The target is the acyl-CoA thioester hydrolase YbgC from Planctomycetota.

Target sequence: MSTEHFPQNVTVDSNTTQIVPRYVETDQGGVVHHTVYPIYFEVGRTELLRDNGLAYSELEKAGVFFVVSDMTVKYRRPAFYDEKLLLITTCTKTTNARVEHHYELKRAETGVTLAEGTTTLACIDKQGKVCRMPEFMFPED

Starting nanobody, numbered sequentially along the chain: QLQLVESGGGLVQAGGSMRLSCAASRNVKSYVVGWHRQAPGKQRELVAKILLDIPMYADSVKGRFTISRDNTKNTVYLQMNSLKVEDTAVYYCAAARLMSSKAYWGQGTQVTVSS

Predicted complex (target, then binder):
């Protein structure tokens, strides 16, 4: 159905995702709660993988799972209920067992950076042991 | 390092079929391989790609085009059916590793669909 998500290149290392904060994500004053940003990050990296032609759910069916081993969030300015935000997600490094992403969340209207962050995903198998990713997921030596 | 050579283009009447081939200089099983096209005066657009035998298609070609590969020949195919005049373009094969901004490109093959 949606051609909006069909990328212009066979692979990409970054994407931009629109986020509009919902009421449940904010405190009484309409400010996005500090604990919500990892959820936005997950949306961003999920969509980046889809832009590359794969979904985490397909990897999971093949027995390949990812968990967040490390995360950072830097809060610069508040994000508000019902405003348009742009999340820029970039895959910054891939090894045989880890994937690193950088996130930049901006207010769409002004371009001002509201938050930044990083995640490191570790590849694990069904038993929860760290494992090697499929070869197509990391660079050639 | 990786070389891609397209073939199979040419002239075809609307409603017809054509199969493009992308021959790779080595195994591309671990690559995302796809077909882009560029019509005169238009921007290049991705029309199909394949990863792990999972194809994806642009809406404009879905149901008409089929991407596939033969790993024994290091070749990726684009079967184009029910061709339309608007499918006229130079078709390029591209291959890249997942989440890379860099891709290998072929030289292109012309497809012309006449009414």
């Amino acid at each position: 159905m949606s051609t909006e998500h069909f990328p212009q290149n066979v692979t990409v290392d970054s994407n931009t995702t629109q986020i509009v904060p919902r009421y449940v994500e904010t405190d009484q004053g309409g400010v996005v709660h500090h604990t919500v940003y990892p959820i936005y990050f997950e949306v961003g990296r999920t969509e980046l993988l889809r832009d590359n032609g794969l979904a985490y759910s397909e990897l999971e069916k093949a027995g390949v799972f990812f968990v967040v081993s490390d995360m950072t969030v830097k809060y610069r300015r508040p994000a508000f209920y019902d405003e348009k935000l742009l999340l820029i997600t970039t895959c910054t490094k891939t090894t045989n067992a880890r994937v690193e992403h950088h996130y930049e969340l901006k207010r769409a209207e002004t371009g001002v950076t509201l938050a930044e962050g990083t995640t490191t995903l570790a590849c694990i198998d069904k038993q929860g042991k760290v494992c090697r990713m499929p070869e197509f997921m990391f660079p050639e030596d | 390092q990786l070389q891609l050579v397209e073939s199979g283009g040419g002239l075809v009447q609307a409603g017809g079929s054509m199969r493009l081939s992308c021959a790779a200089s080595r195994n591309v099983k671990s690559y995302v391989v796809g077909w882009h096209r560029q019509a005169p005066g238009k921007q290049r657009e991705l029309v199909a790609k394949i990863l792990l035998d999972i194809p994806m298609y642009a809406d404009s070609v879905k149901g008409r085009f089929t991407i596939s590969r033969d790993n024994t020949k290091n070749t990726v195919y684009l079967q184009m059916n029910s061709l339309k005049v608007e499918d006229t373009a130079v078709y390029y094969c591209a291959a890249a590793r997942l989440m890379s901004s860099k891709a290998y490109w072929g030289q292109g093959t012309q497809v012309t669909v006449s009414s």

All structures and binding effects described here are predicted by computation, and none has been measured.

## Candidate 1

Arg97→Tyr and Ser100→Glu, in the binder's CDR3, are together predicted to be very harmful. In the parent sequence, Arg97 forms a salt bridge with target Glu140 and hydrogen-bonds to the backbone of target Glu135 and Phe138, while the Ser100 backbone bonds to target Thr11. The candidate cannot be placed reliably on the target. A more negative loop may suit this acidic surface poorly, but neither substitution is tested alone.

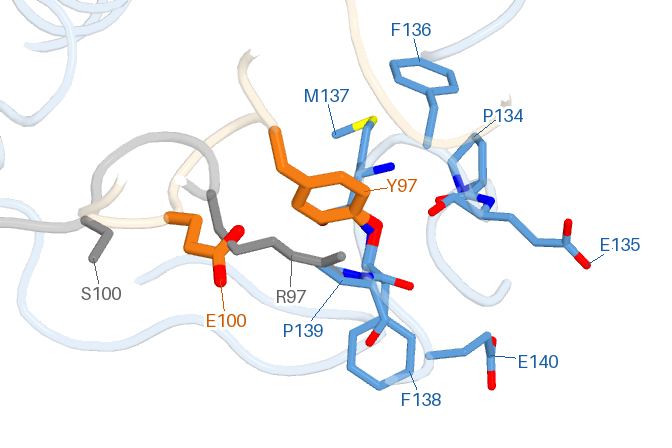
Arg97→Tyr and Ser100→Glu, with old side chains in gray, new ones in orange and target residues Pro134 to Glu140 in blue. These views use one predicted model apiece and draw its polar contacts as dashes; the text counts only contacts that most of the models share.

## Candidate 2

Leu98→Ile in CDR3 is predicted to be harmless, but brings no gain and is not retained. Both isomers pack against target Asn52, Phe136 and Met137. A backbone hydrogen bond to Phe136 is absent with isoleucine, at no apparent cost.

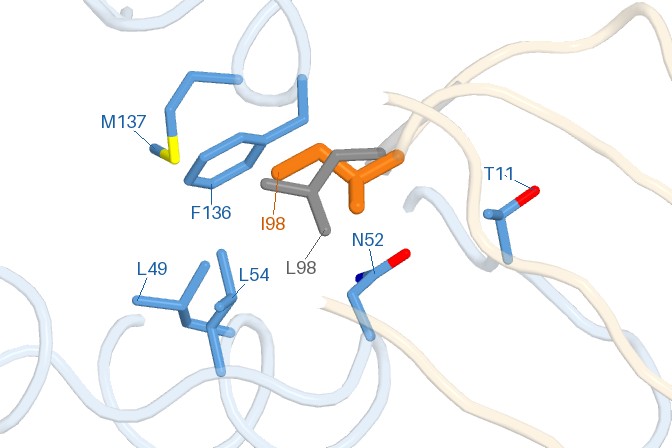
Leu98→Ile beside target Asn52, Phe136 and Met137.

## Candidate 3

With Ser30→Asn in CDR1, the modelled interface improves. Serine rests only against target Phe136. Asparagine keeps that contact and adds packing and a hydrogen bond with target Glu135, probably because its amide places a donor farther out than the serine hydroxyl does. Asn30 enters the parent sequence.

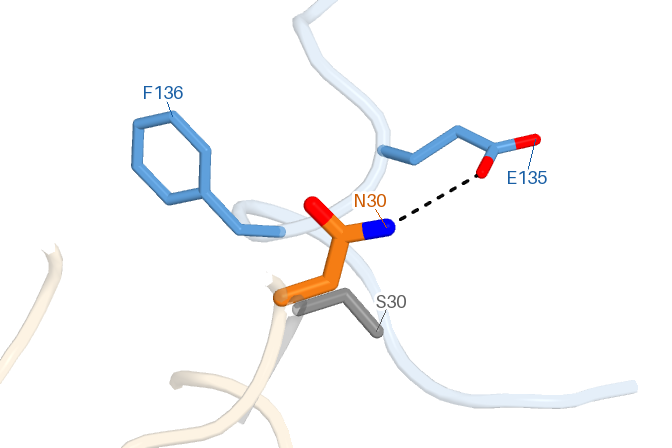
Ser30→Asn with target Glu135 and Phe136.

## Candidate 4

Met56→Arg in CDR2 is predicted to be very helpful. Methionine lies against target Phe6 and Gly53, whereas arginine gives up Phe6 and forms a salt bridge with target Glu58. Binder Ile54 now also meets Glu58. The backbones of binder Leu46 and Arg97 gain hydrogen bonds to target Gln8 and Thr11, respectively, although Leu46 loses contact with target Pro7. The new charge pair is the likeliest source of the gain, and Arg56 is carried forward.

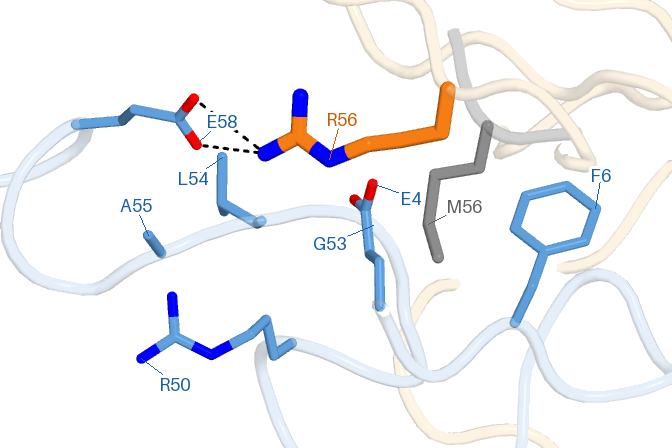
Met56→Arg among target Phe6, Gly53 and Glu58.

## Candidate 5

Lys29→Glu in CDR1 leaves the modelled interface essentially unchanged. Lysine only grazes target Glu135, and glutamate makes no lasting contact, so the position seems too peripheral for a charge reversal to matter. The parent sequence keeps Lys29.

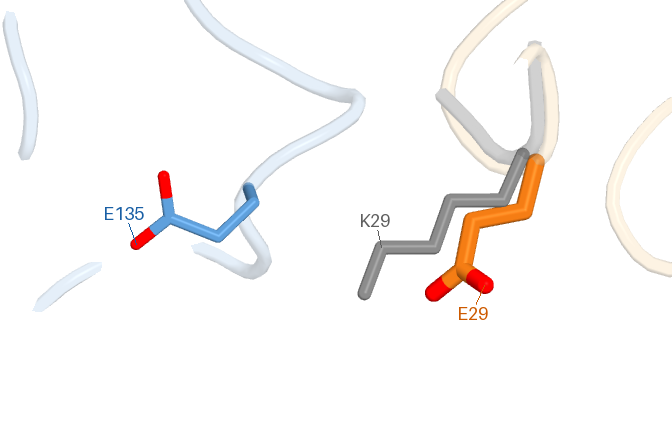
Lys29→Glu near target Glu135.

## Candidate 6

With Val32→Trp in CDR1, the modelled interface deteriorates sharply. Valine sits against target Val10 and Thr11. The much larger indole probably cannot fit there, although no dependable binding geometry emerges in which to examine it. Val32 stays.

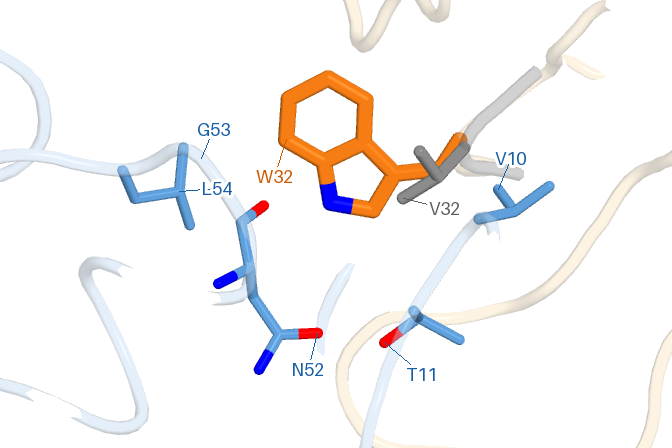
Val32→Trp with target Val10, Thr11 and Asn52 to Leu54.

## Candidate 7

Pairing Gly34→Leu in CDR1 with Leu98→Ile is predicted to be very harmful. Leu34 packs against target Val10, which glycine scarcely reaches, and binder Trp105 also meets Val10, but binder Val32 loses both Val10 and Thr11. Ile98 keeps the packing partners of leucine and here makes the backbone bond to target Phe136. Since Leu98→Ile alone is neutral in an earlier parent sequence, Leu34 is the likelier cause, perhaps by crowding Val32 off the target. Neither substitution is kept.

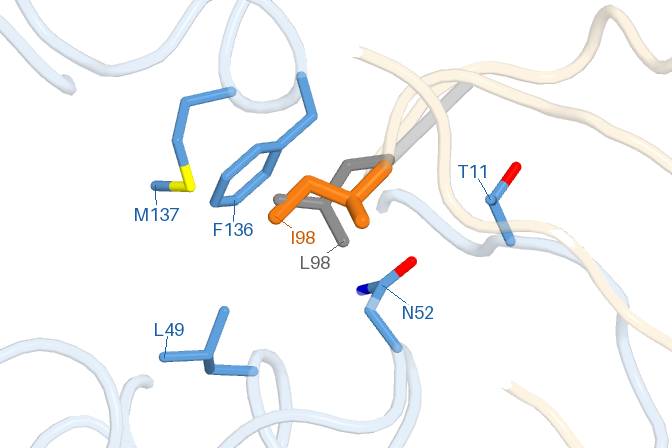
Leu98→Ile with target Thr11, Leu49, Asn52, Phe136 and Met137.

## Candidate 8

When Val32→Trp is combined with Ala96→Ser in CDR3, the modelled interface deteriorates greatly. Both original residues touch target Thr11, and the candidate yields no trustworthy complex. Trp32 does the same alone, so it is enough to account for the result, and the effect of Ser96 cannot be read here. The pair is discarded.

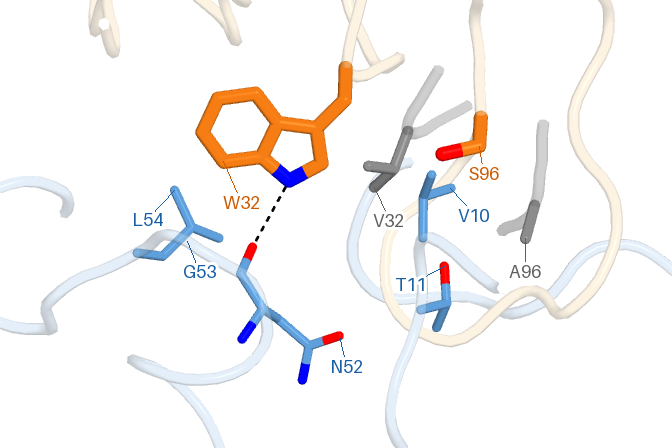
Val32→Trp and Ala96→Ser around target Val10 and Thr11.

## Candidate 9

Ile54→Thr in CDR2 is predicted to be very harmful and is dropped. Isoleucine packs against target Glu58, whereas threonine merely brushes target Gly53. The salt bridge from binder Arg56 to Glu58 also disappears, suggesting that residue 54 helps hold this charge pair in place.

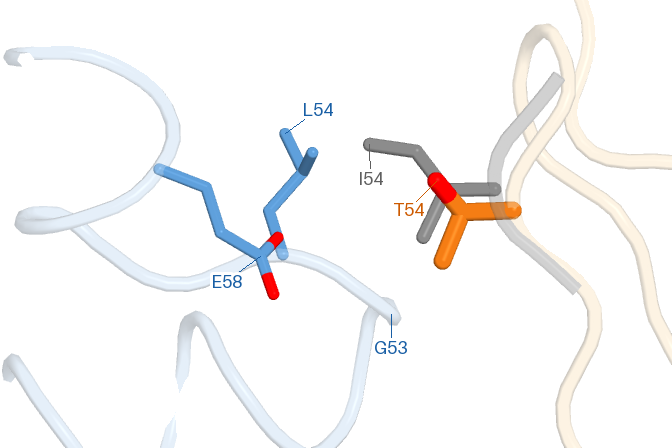
Ile54→Thr beside target Gly53, Leu54 and Glu58.

## Candidate 10

With Val28→Ile in CDR1 and Leu98→Phe, the modelled interface deteriorates. Residue 28 has no stable target contact in either form. Phe98 keeps the partners of leucine and adds target Leu49 and Leu54. However, binder Ile54 separates from target Glu58, and binder Ala96 and Arg97 lose their contacts with target Thr11. The ring may gain its packing by displacing other parts of the binder. The parent sequence stands.

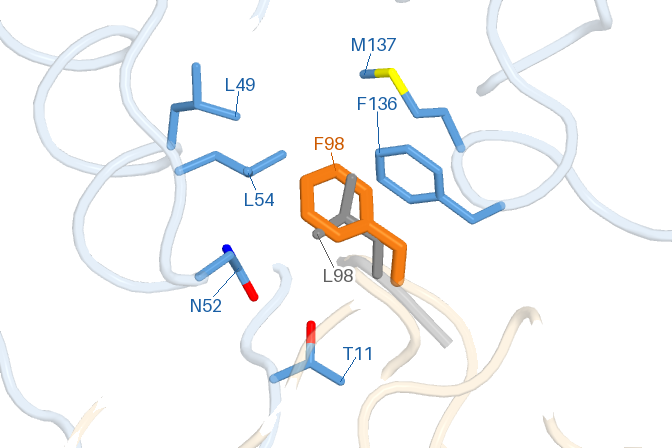
Leu98→Phe among target Leu49, Asn52, Leu54, Phe136 and Met137.

## Candidate 11

On its own, Ala96→Ser is predicted to be harmful. Serine preserves the packing against target Thr11 and adds a hydrogen bond to it, so the contacts do not explain the loss. One possibility is that removing water from the hydroxyl costs more than the bond returns. Ala96 remains.

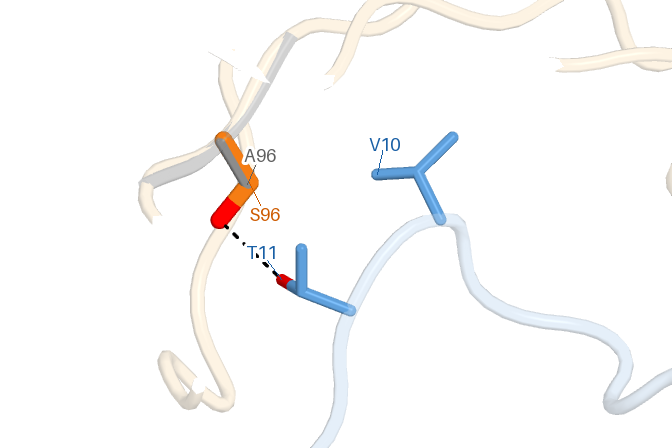
Ala96→Ser next to target Val10 and Thr11.

## Candidate 12

Leu98→Phe together with Ser100→Arg makes the modelled interface deteriorate severely, and neither is adopted. Phe98 again reaches target Leu49 and Leu54, with the same losses at target Glu58 and Thr11 as in candidate 10. In the parent sequence, the Ser100 backbone hydrogen-bonds to target Thr11 and Val12. Arg100 makes neither bond and only skims target Thr11 and Pro139, which suggests that its long side chain disturbs this backbone pairing.

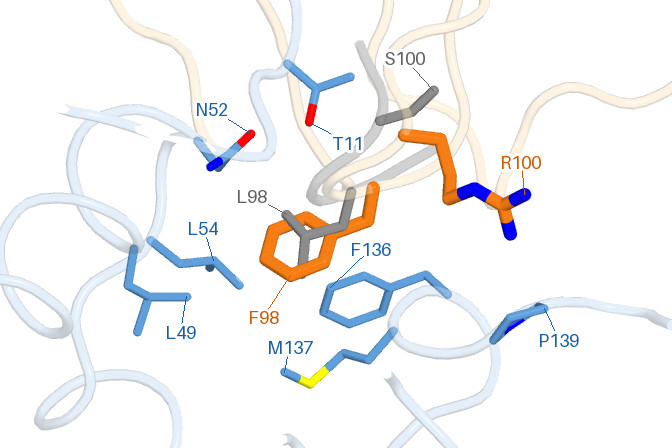
Leu98→Phe and Ser100→Arg with target Thr11, Leu49, Leu54, Phe136 and Pro139.

## Candidate 13

Tyr57→Met in CDR2 is predicted to be harmless. Either side chain makes only glancing contact with target Phe6, consistent with a minor role at the interface. With nothing gained, Tyr57 stays.

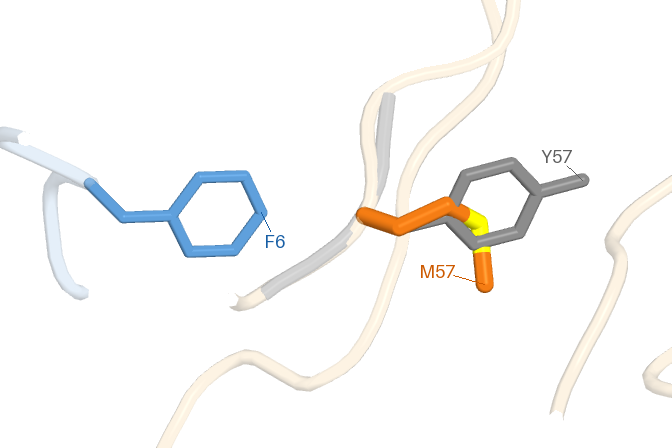
Tyr57→Met near target Phe6.

## Candidate 14

The combination of Leu98→Phe and Ser100→Thr is predicted to be harmful and is set aside. Phe98 packs as before, while binder Ile54 loses target Glu58 and binder Val32 and Arg97 lose target Thr11. Thr100 also gives up its bond to Thr11 but keeps the backbone pairing with target Val12, which may be why the penalty is smaller than with Arg100.

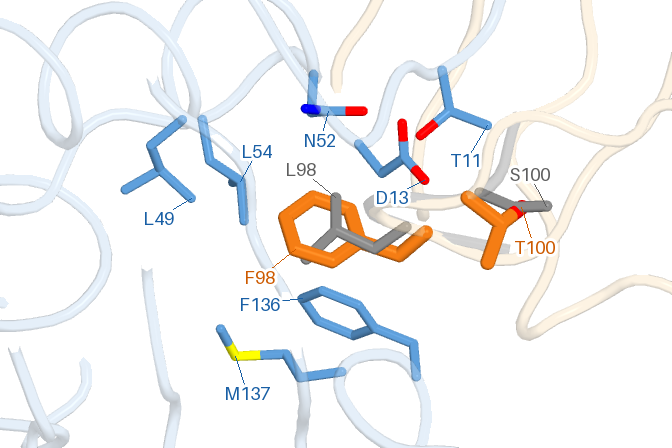
Leu98→Phe and Ser100→Thr with target Thr11, Asp13, Leu49, Leu54 and Phe136.

## Candidate 15

With Leu98→Phe alone, the modelled interface deteriorates. The ring adds target Leu49 and Leu54, and binder Arg56 and Met99 gain hydrogen bonds, but binder Val32 and Ala96 come away from target Thr11, and binder Ile54 from target Glu58. That last contact is lost in every candidate bearing Phe98, supporting the inference that extra bulk here shifts how the binder sits. Leu98 is retained.

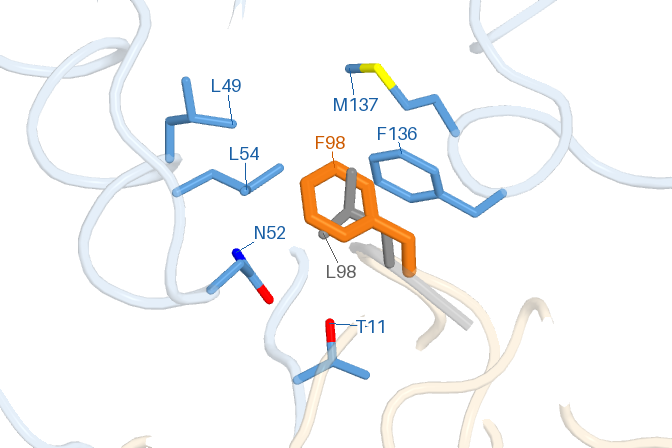
Leu98→Phe with target Thr11, Leu49, Asn52, Leu54, Phe136 and Met137.

## Candidate 16

With Leu51→Val in CDR2 and Met99→Tyr in CDR3, the modelled interface improves, and both enter the parent sequence. Tyr99 keeps the packing against target Leu48 and Cys91 and the backbone bond to target Asn52, while trading packing on target Leu49 and Asn52 for target Thr94 and Val99. Val51 still touches target Leu54 and Phe136. Its binder neighbour Leu52 gains target Leu54, Leu59 and Ala62, although binder Asn30 loses Phe136.

The tyrosine ring may fill its largely nonpolar site better, and the smaller valine may let CDR2 settle closer. Their contributions cannot be separated.

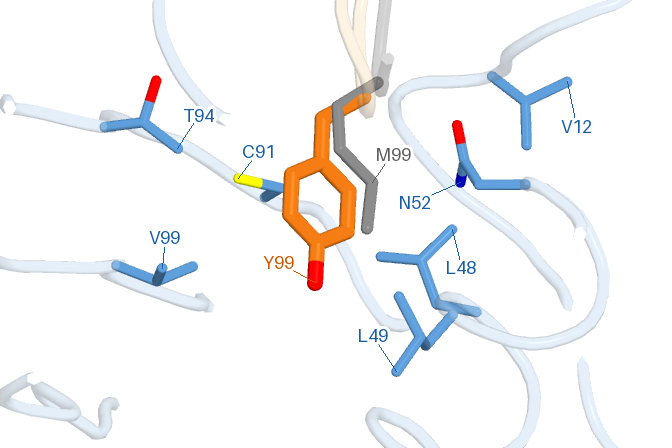
Met99→Tyr among target Leu48, Asn52, Cys91, Thr94 and Val99.

## Candidate 17

Ile54→Asn is predicted to be harmless, with no advantage that would displace Ile54. Asparagine maintains the packing against target Glu58 and also touches target Leu54. Set beside the threonine result, this suggests that reaching Glu58 matters more here than being hydrophobic.

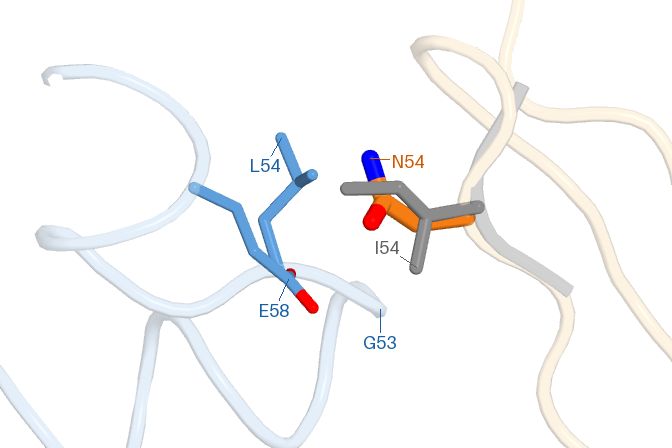
Ile54→Asn beside target Gly53, Leu54 and Glu58.

## Resulting design and target preferences

The best design is candidate 16, which carries Ser30→Asn, Leu51→Val, Met56→Arg and Met99→Tyr. Its modelled interface is greatly improved over the start and is predicted with confidence.

Final sequence: QLQLVESGGGLVQAGGSMRLSCAASRNVKNYVVGWHRQAPGKQRELVAKIVLDIPRYADSVKGRFTISRDNTKNTVYLQMNSLKVEDTAVYYCAAARLYSSKAYWGQGTQVTVSS

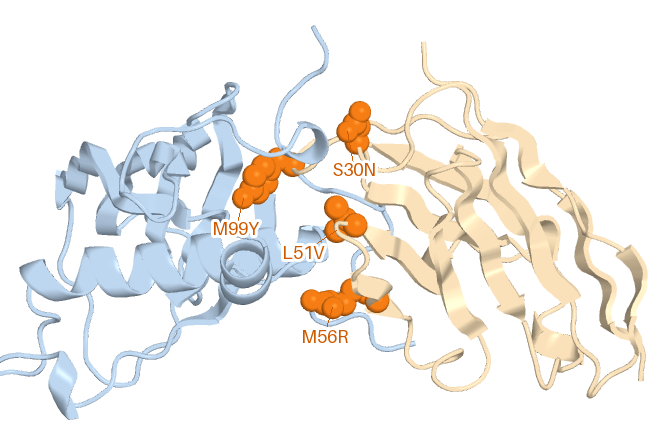
The final complex, with the target in pale blue, the binder in pale orange and the side chains that differ from the start as orange spheres.

The predictions favor a binder that meets the target's glutamates with positive charges and hydrogen-bond donors. Binder Arg56 pairs with target Glu58, supported by isoleucine or asparagine at position 54. Binder Arg26 and Arg97 pair with target Glu140. Asn30 lies against target Glu135, although its hydrogen bond is absent from the final model.

For the nonpolar surface, they favor leucine or isoleucine at binder position 98 against target Phe136 and Met137. They also favor Val51 and Tyr99 as a pair, with valine against target Leu54 and Phe136 and tyrosine against target Leu48, Cys91, Thr94 and Val99. Along target Val10 to Val12, the small binder residues Val32, Gly34, Ala96 and Ser100 fare best among those tried.

The models disfavor tryptophan at binder position 32, threonine at 54, serine at 96 and phenylalanine at 98. Leu34, Tyr97, Glu100 and Arg100 are also suspect, though each is seen only alongside another substitution. Binder positions 29 and 57 tolerate the changes tried. Added contacts alone do not ensure a predicted gain, particularly when they come at the expense of those with target Thr11 and Glu58.